Q: A helical phenylalanine in the CopY family transcriptional regulator of Candidatus Roizmanbacteria lies against both helices of a 63-residue minibinder. What surrounds it?

The target is: METRVLGDLEQQVMNIVWKCNGCSVRDVVIEIKKKKKIAYTTVATILQRLFDKKVVDRKVQKKGYWYFPRISKESYIKTLAKSFLQKMTHSFGDVAIASFAESLESLPKDKKKYLLQLLKNQK

The starting binder is: NAEEKLEDVRFLRYQAEQLEDLLVDAAEEGELDISPEEIEKAFKSFDTGLDAMAEEIQKKANQ

Backbone model:
């Protein structure tokens, strides 16, 4: 099973789905339109794609579907962090991991530890 | 080759941006014990490191 990293627009849609926890295509359209133009059919296609990828679930509600997150935001952050760290190691080796850790030096020690623990998916 | 490595840097930058966006959003919602500003500062520092890596790859390719 391959780790699935969402596209930019897919991630924007999921950020809304995580907040509403049971929303229609129109609910998502309304939220995105606060920041940019988007077509109803584009959002509907993206939600269908997320359902096909088992990232969201859905139930029949009135005249359409009511979408729910199937994975938590926290779980997806860990998946994305794992993919990010794996790409660093694969492409540039352990030196890249050290460079990323160095980039966190601007953080207080407890915040650096917290962030690194959040991003690591293993003990 | 240099072209593949530069593409890898672009992809890694994309992944870092996606991760930063989610972390910032979670922090703004009060879900993390770290501020959006702290996250943004750390990822900006990392982005600068990626620029340096890409520059070094390009320099070596030009030699």
């Amino acid at each position: 099973m391959e780790t699935r990293v969402l596209g930019d627009l897919e991630q924007q849609v999921m950020n809304i789905v995580w907040k509403c926890n049971g929303c229609s295509v129109r609910d998502v359209v309304i939220e995105i339109k606060k920041k940019k133009k988007i077509a109803y059919t584009t959002v509907a296609t993206i939600l269908q794609r997320l359902f096909d990828k088992k990232v969201v679930d859905r139930k029949v509600q009135k005249k359409g579907y009511w979408y729910f997150p199937r994975i938590s935001k926290e779980s997806y952050i860990k998946t994305l962090a794992k993919s990010f760290l794996q790409k660093m190691t694969h492409s540039f080796g352990d030196v890249a991991i050290a460079s990323f850790a160095e980039s966190l030096e601007s953080l207080p020690k407890d915040k650096k530890k917290y962030l690194l623990q959040l991003l690591k998916n293993q003990k | 080759n240099a072209e593949e490595k530069l593409e890898d840097v672009r992809f890694l930058r994309y992944q870092a941006e996606q991760l930063e966006d989610l972390l910032v959003d979670a922090a703004e919602e009060g879900e993390l014990d770290i501020s959006p500003e702290e996250i943004e500062k750390a990822f900006k520092s990392f982005d600068t490191g990626l620029d340096a890596m890409a520059e070094e790859i390009q320099k070596k390719a030009n030699q």

A: That is target F84, part of a nonpolar surface with M88, F92 and F100. The binder's first helix also reaches a polar patch around target Q11, and its loop meets target K111 and Y114. All structures and outcomes here are computed predictions, not measurements.

Q: What happens with L12K+E38R, one substitution in each helix?

A: It ranks far lower than the start, which remains the baseline. Binder L12 sits among target F84, K87, M88 and F92, and binder E38 touches target L107. The variant has no reliable placement. Either new positive charge might be unwelcome near the target's lysines.

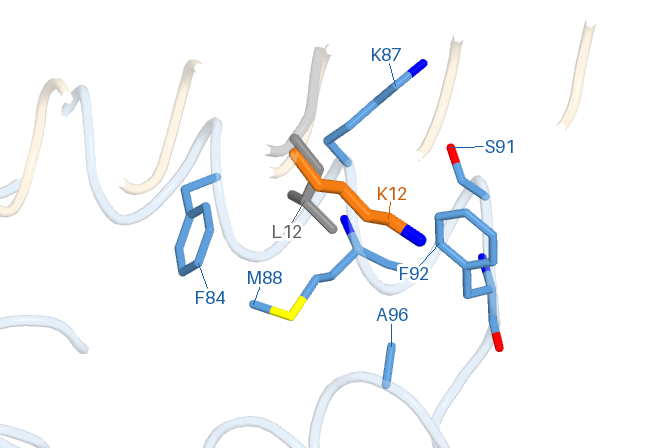
L12K is laid onto the earlier pose, with the old side chain gray, the new one orange, and target residues including F84, K87, M88 and F92 blue. In every panel, a dashed line is a polar contact in that particular model; the text goes by what most predictions agree on, which may be fewer bonds.

Q: And L23V, in the first helix?

A: This ranks far lower. Binder L23 rests against target I77, and with valine the complex is no longer confidently modelled. The shorter, branched side chain may fall short of the target or suit the helix less well.

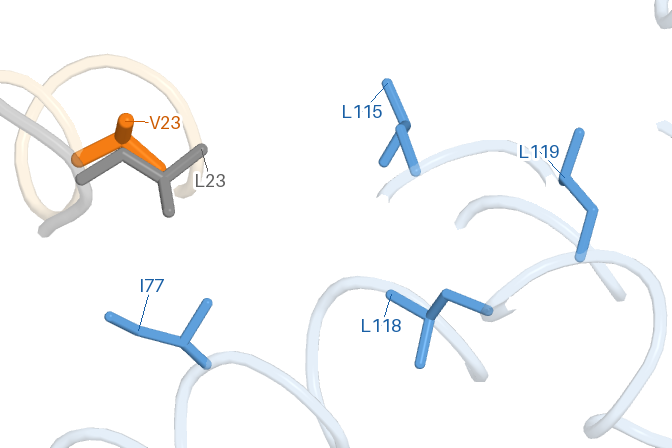
L23V is shown with target I77, L115, L118 and L119.

Q: What about S45A, in the second helix?

A: It ranks higher and becomes the baseline. Alanine touches target S103 just as serine does. Elsewhere, binder Q18 gains a hydrogen bond to the backbone of target L6, while binder L32 leaves target Y114. The contacts offer no clear explanation, though alanine's preference for helices may help.

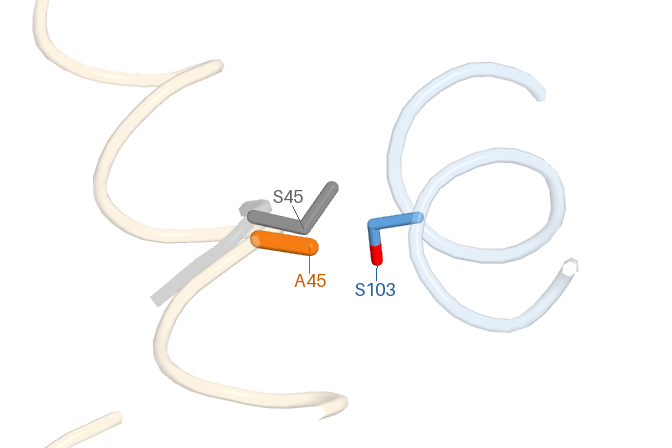
S45A appears beside target S103.

Q: How does D33K+E38K fare, in the loop and second helix?

A: It falls far below the baseline. Binder D33 forms a salt bridge with target K111, and binder E38 lies against target L107. The variant's position is uncertain. Turning both acids into lysines near target K111 could cause repulsion, but neither substitution can be blamed alone.

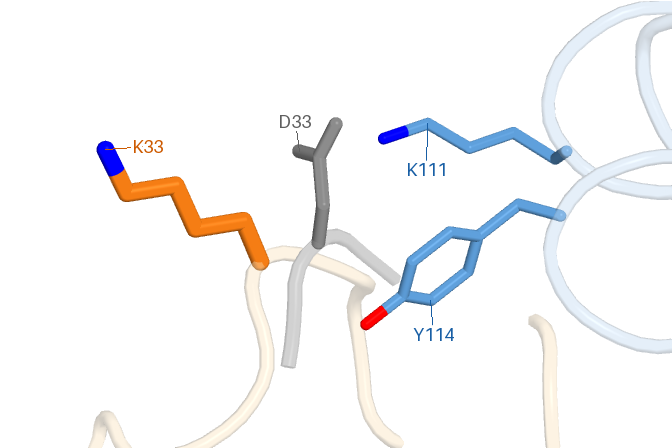
D33K is laid onto the earlier pose beside target K111 and Y114.

Q: And E31W+L32G, both in the loop?

A: The pair ranks far lower. Replacing binder E31 removes an acid close to target E74, but replacing binder L32 removes the side chain touching target L118. No dependable pose emerges. Lost packing, a looser loop or tryptophan's bulk could each be responsible.

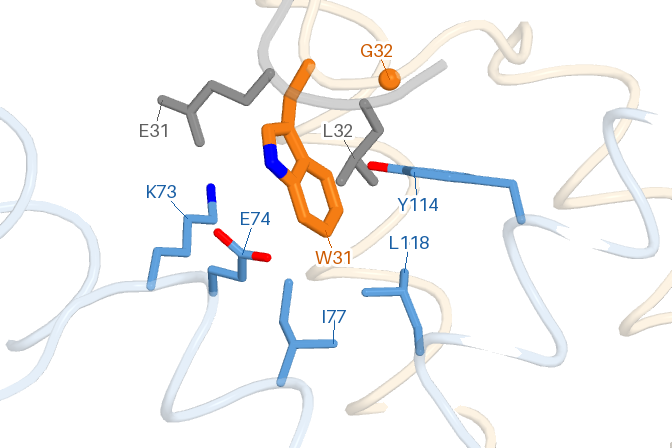
E31W+L32G is shown with target K73, E74, I77, Y114 and L118.

Q: What does Q15L do in the first helix?

A: It ranks higher and is carried forward. Glutamine hydrogen-bonds to target S83 and touches F84. Leucine gives up that bond but nestles among target V5, S83, F84 and K87. Broader nonpolar contact around the phenylalanine probably outweighs the lost bond.

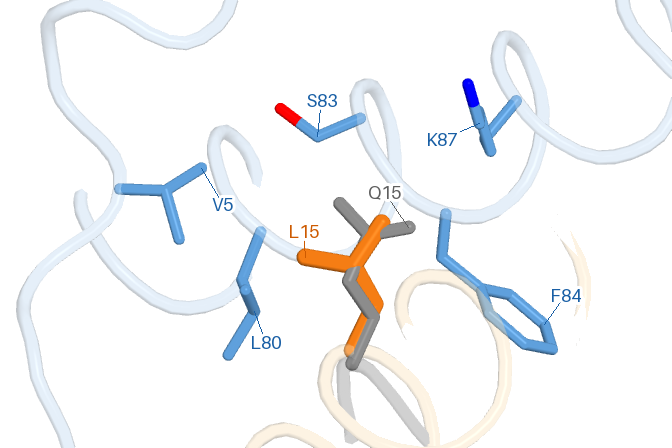
Q15L appears among target V5, L80, S83, F84 and K87.

Q: What about D33P, in the loop?

A: The ranking is about the same, so the baseline keeps aspartate. Proline still leans on target Y114 but loses the salt bridge to K111 and the backbone hydrogen bonds to both. New contacts may compensate, including a salt bridge from binder E38 to target K111.

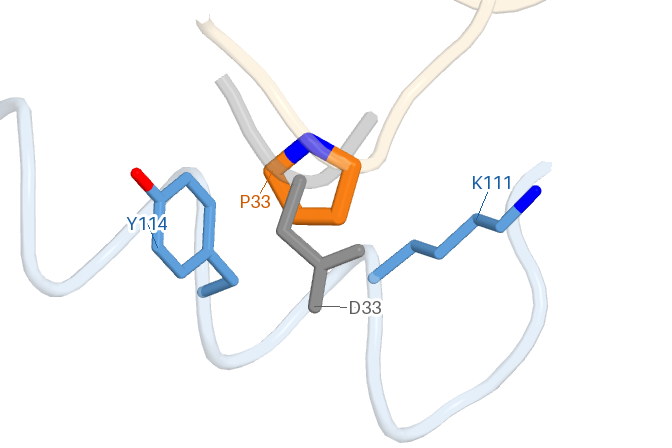
D33P is shown beside target K111 and Y114.

Q: And F11L+I34T, in the first helix and loop?

A: That variant ranks far lower. Binder F11 lies along target K87, and binder I34 against target K111, Y114 and L115. The new contacts cannot be modelled with confidence. A smaller, polar threonine may cover that patch poorly, though F11L could also contribute.

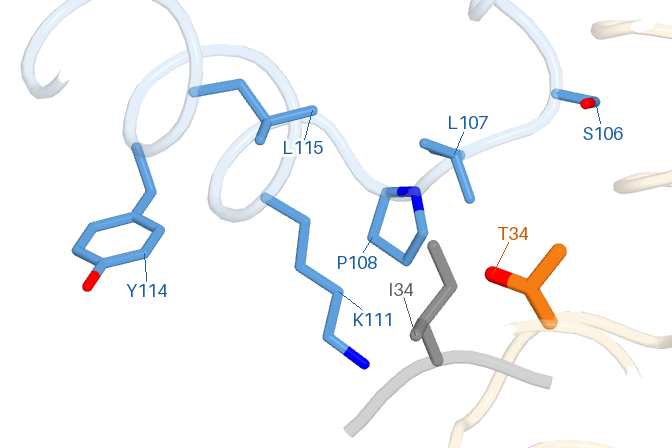
I34T appears with target L107, K111, Y114 and L115.

Q: How does L22V+D33K compare, also in the first helix and loop?

A: It comes out roughly level and is not kept. Binder L22 touches target Q11, Y76 and I77, whereas valine touches K73 and I77. Binder K33 holds on to target Y114 but loses K111. Since D33K is tolerated here, the drop with D33K+E38K may stem from E38K or the combined charge change.

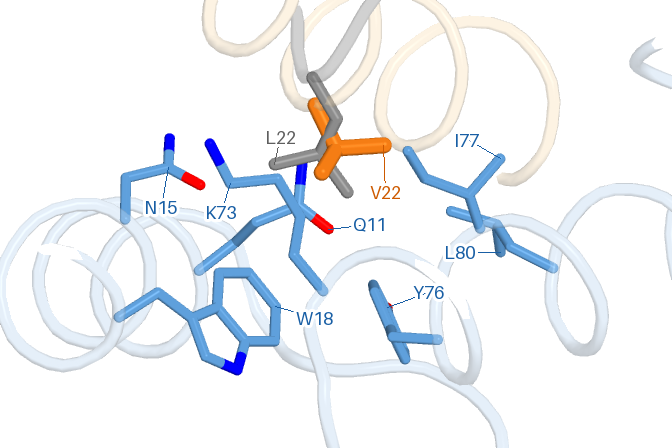
L22V is shown with target Q11, K73, Y76 and I77.

Q: What happens with L32P, in the loop?

A: It ranks far lower. Leucine rests on target Y114 and L118, while proline makes no consistent contact. Neighbouring binder D33 also loses its backbone hydrogen bond and packing with target Y114, which suggests that proline reshapes the loop as well as removing a nonpolar anchor.

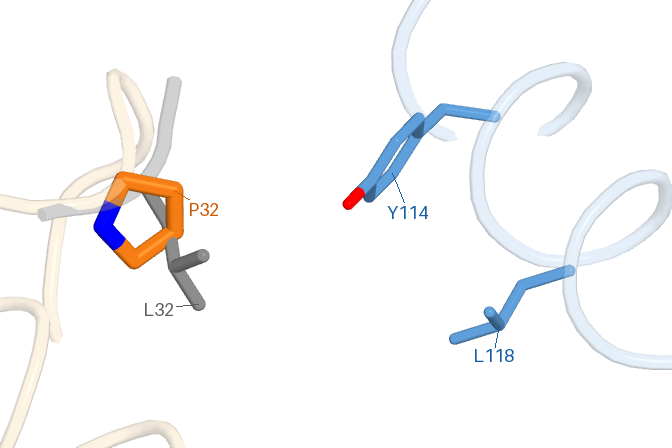
L32P appears beside target Y114 and L118.

Q: And L15G+L19V, a turn apart in the first helix?

A: This lands far below the baseline. Both leucines meet target F84, with binder L19 also reaching target L80, A81 and L119. The variant cannot be placed reliably. It probably strips packing from the centre of the site, and both replacements favor helices less than leucine does.

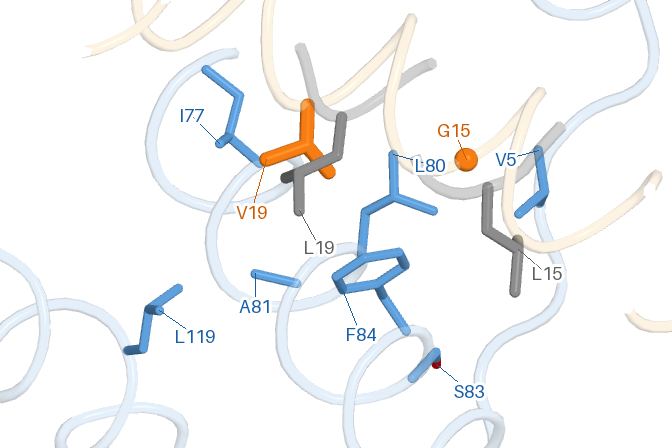
L15G+L19V is shown with target V5, L80, A81, F84 and L119.

Q: What about F11Y+D25S, in the same helix?

A: Together they rank higher, and both join the baseline. Tyrosine keeps phenylalanine's contact with target K87. Serine trades aspartate's salt bridges with target K19 and K73 for hydrogen bonds to N15 and K73. Binder D21 gains a hydrogen bond to target Q11, and binder E29 a salt bridge to target K73. The polar patch may be better matched, but neither substitution is isolated.

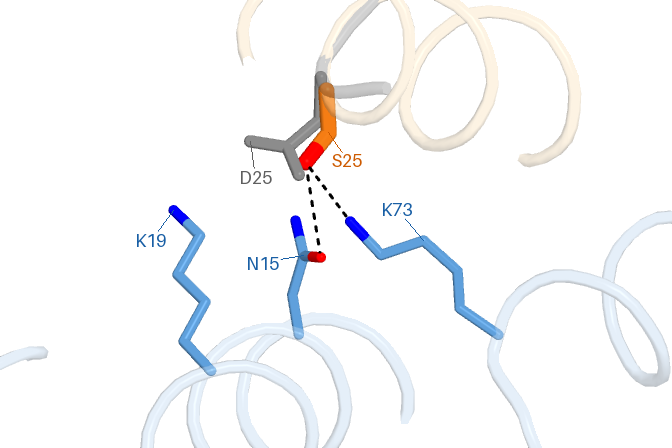
D25S appears with target N15, K19 and K73.

Q: How does I34F fare in the loop?

A: It ranks lower. Phenylalanine meets target K111, Y114 and L115, as isoleucine does. However, binder L32 loses target L118, and binder D33 loses its salt bridge to target K111 and backbone bond to Y114. The larger ring seems to displace its neighbours.

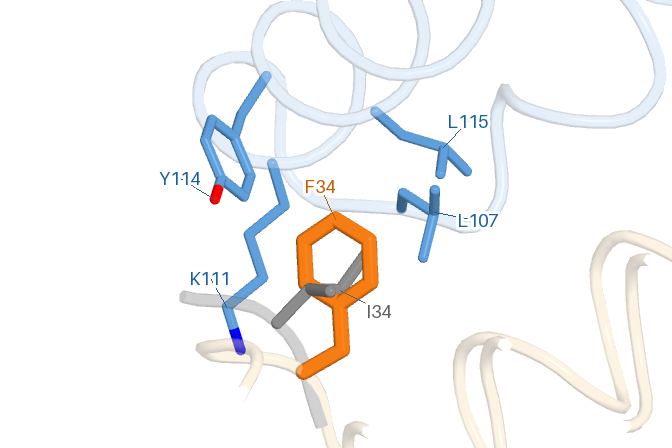
I34F is shown among target L107, K111, Y114 and L115.

Q: And Y14K+S25T, in the first helix?

A: The ranking is far lower. Binder Y14 hydrogen-bonds to the backbone of target L6 and D8, while lysine only touches target V5. Threonine merely grazes target N15, without serine's bonds to N15 and K73. Binder Q18 also loses its bonds to target D8 and Q11, so a disrupted polar network is a likely cause.

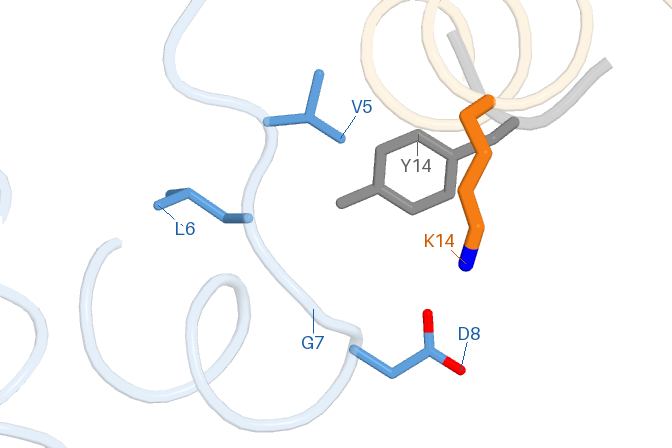
Y14K appears beside target V5, L6, G7 and D8.

Q: What does L12Q do in that helix?

A: The ranking hardly moves, and leucine stays. Glutamine keeps the contacts with target F84, K87, M88 and F92 and adds hydrogen bonds to the backbone of F84 and M88. These may offset the cost of burying a polar group. Binder D8 loses its hydrogen bond to target S91.

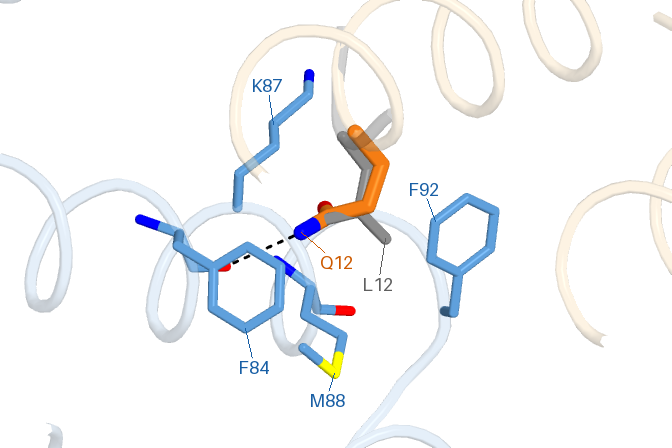
L12Q is shown among target F84, K87, M88 and F92.

Q: And L12T?

A: It also ranks about level, leaving the baseline unchanged. Threonine retains target F84 and F92 but loses K87 and M88. This position apparently accepts smaller or polar neutral residues, so the drop with L12K+E38R more likely reflects charge, at either position, than the loss of leucine.

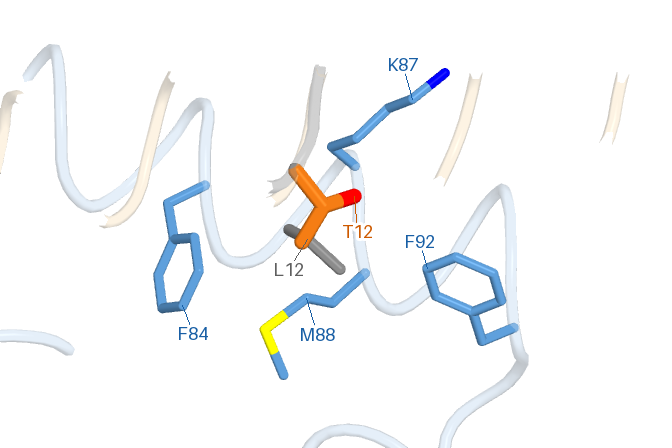
L12T appears with target F84, K87, M88 and F92.

Q: What about L22I+A42V, one in each helix?

A: This ranks higher and becomes the baseline. Isoleucine keeps leucine's contacts with target Y76 and I77, exchanging Q11 for W18 and K73. Valine extends alanine's contact with target L107 to S103 and L104. Fuller packing at either position may outweigh the hydrogen bonds that binder S25 loses.

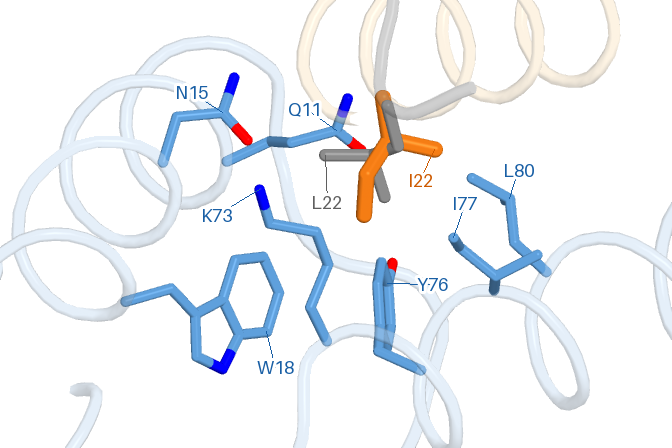
L22I is shown with target Q11, W18, K73, Y76 and I77.

Q: How does Q18L+M53L compare, again one in each helix?

A: It ranks lower and is not kept. Binder L18 stays against target Q11 and L80 but cannot make glutamine's side-chain hydrogen bonds to target D8 and Q11. Binder L53 touches target F92 without methionine's reach to V95 and A96. Either loss could explain the decline.

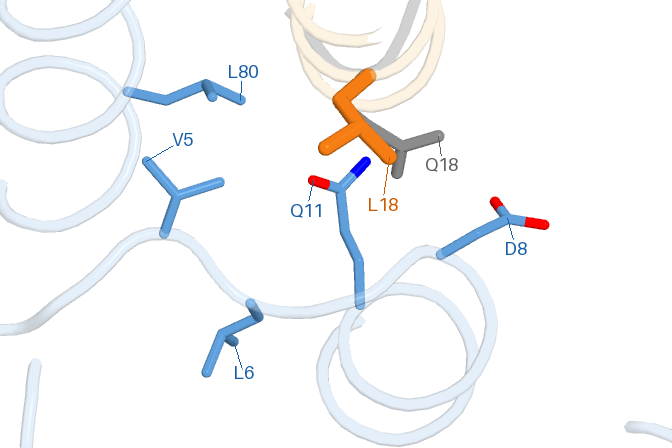
Q18L appears with target V5, L6, D8, Q11 and L80.

Q: Which design is best overall?

A: The one carrying F11Y+Q15L+L22I+D25S+A42V+S45A. It ranks far higher than the start, and its interface is confidently predicted.

Its sequence is: NAEEKLEDVRYLRYLAEQLEDILVSAAEEGELDISPEEIEKVFKAFDTGLDAMAEEIQKKANQ

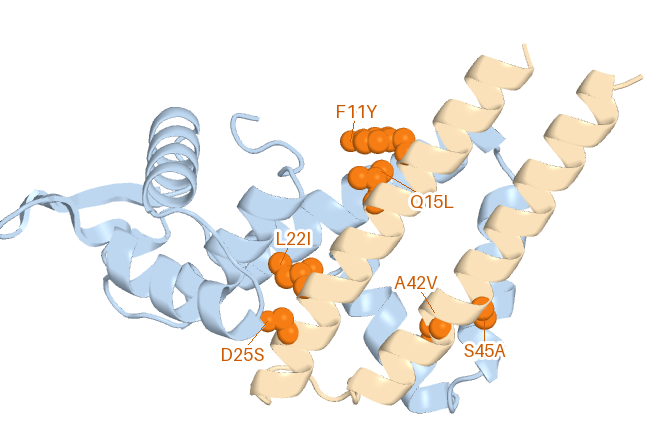
The whole final complex shows the target in pale blue and the binder in pale orange, with side chains that differ from the start as orange spheres.

Q: What does this target want from a binder?

A: The predictions favor a nonpolar centre, with binder L15 and L19 around target F84, and binder I22 and L23 against target I77. In the loop they favor L32 and I34, covering target Y114, L115 and L118. On the second helix, alanine suits binder position 45, while V42, like Y11, I22 and S25, is supported only as part of a pair. Binder F46 also meets target F84, though no variant tests it.

At the polar edge, the predictions favor keeping binder Y14 and Q18 for hydrogen bonds around target D8 and Q11, and at the far end, binder M53 against target F92, V95 and A96. That evidence also comes from paired substitutions. Binder position 12 tolerates glutamine or threonine, and position 33 can do without its salt bridge.

They disfavor shortening binder L23, shrinking L15 and L19 together, proline at 32 and an aromatic ring at 34. A positive charge at binder position 38 is suspect too, since both variants carrying one rank far lower, although each has another substitution.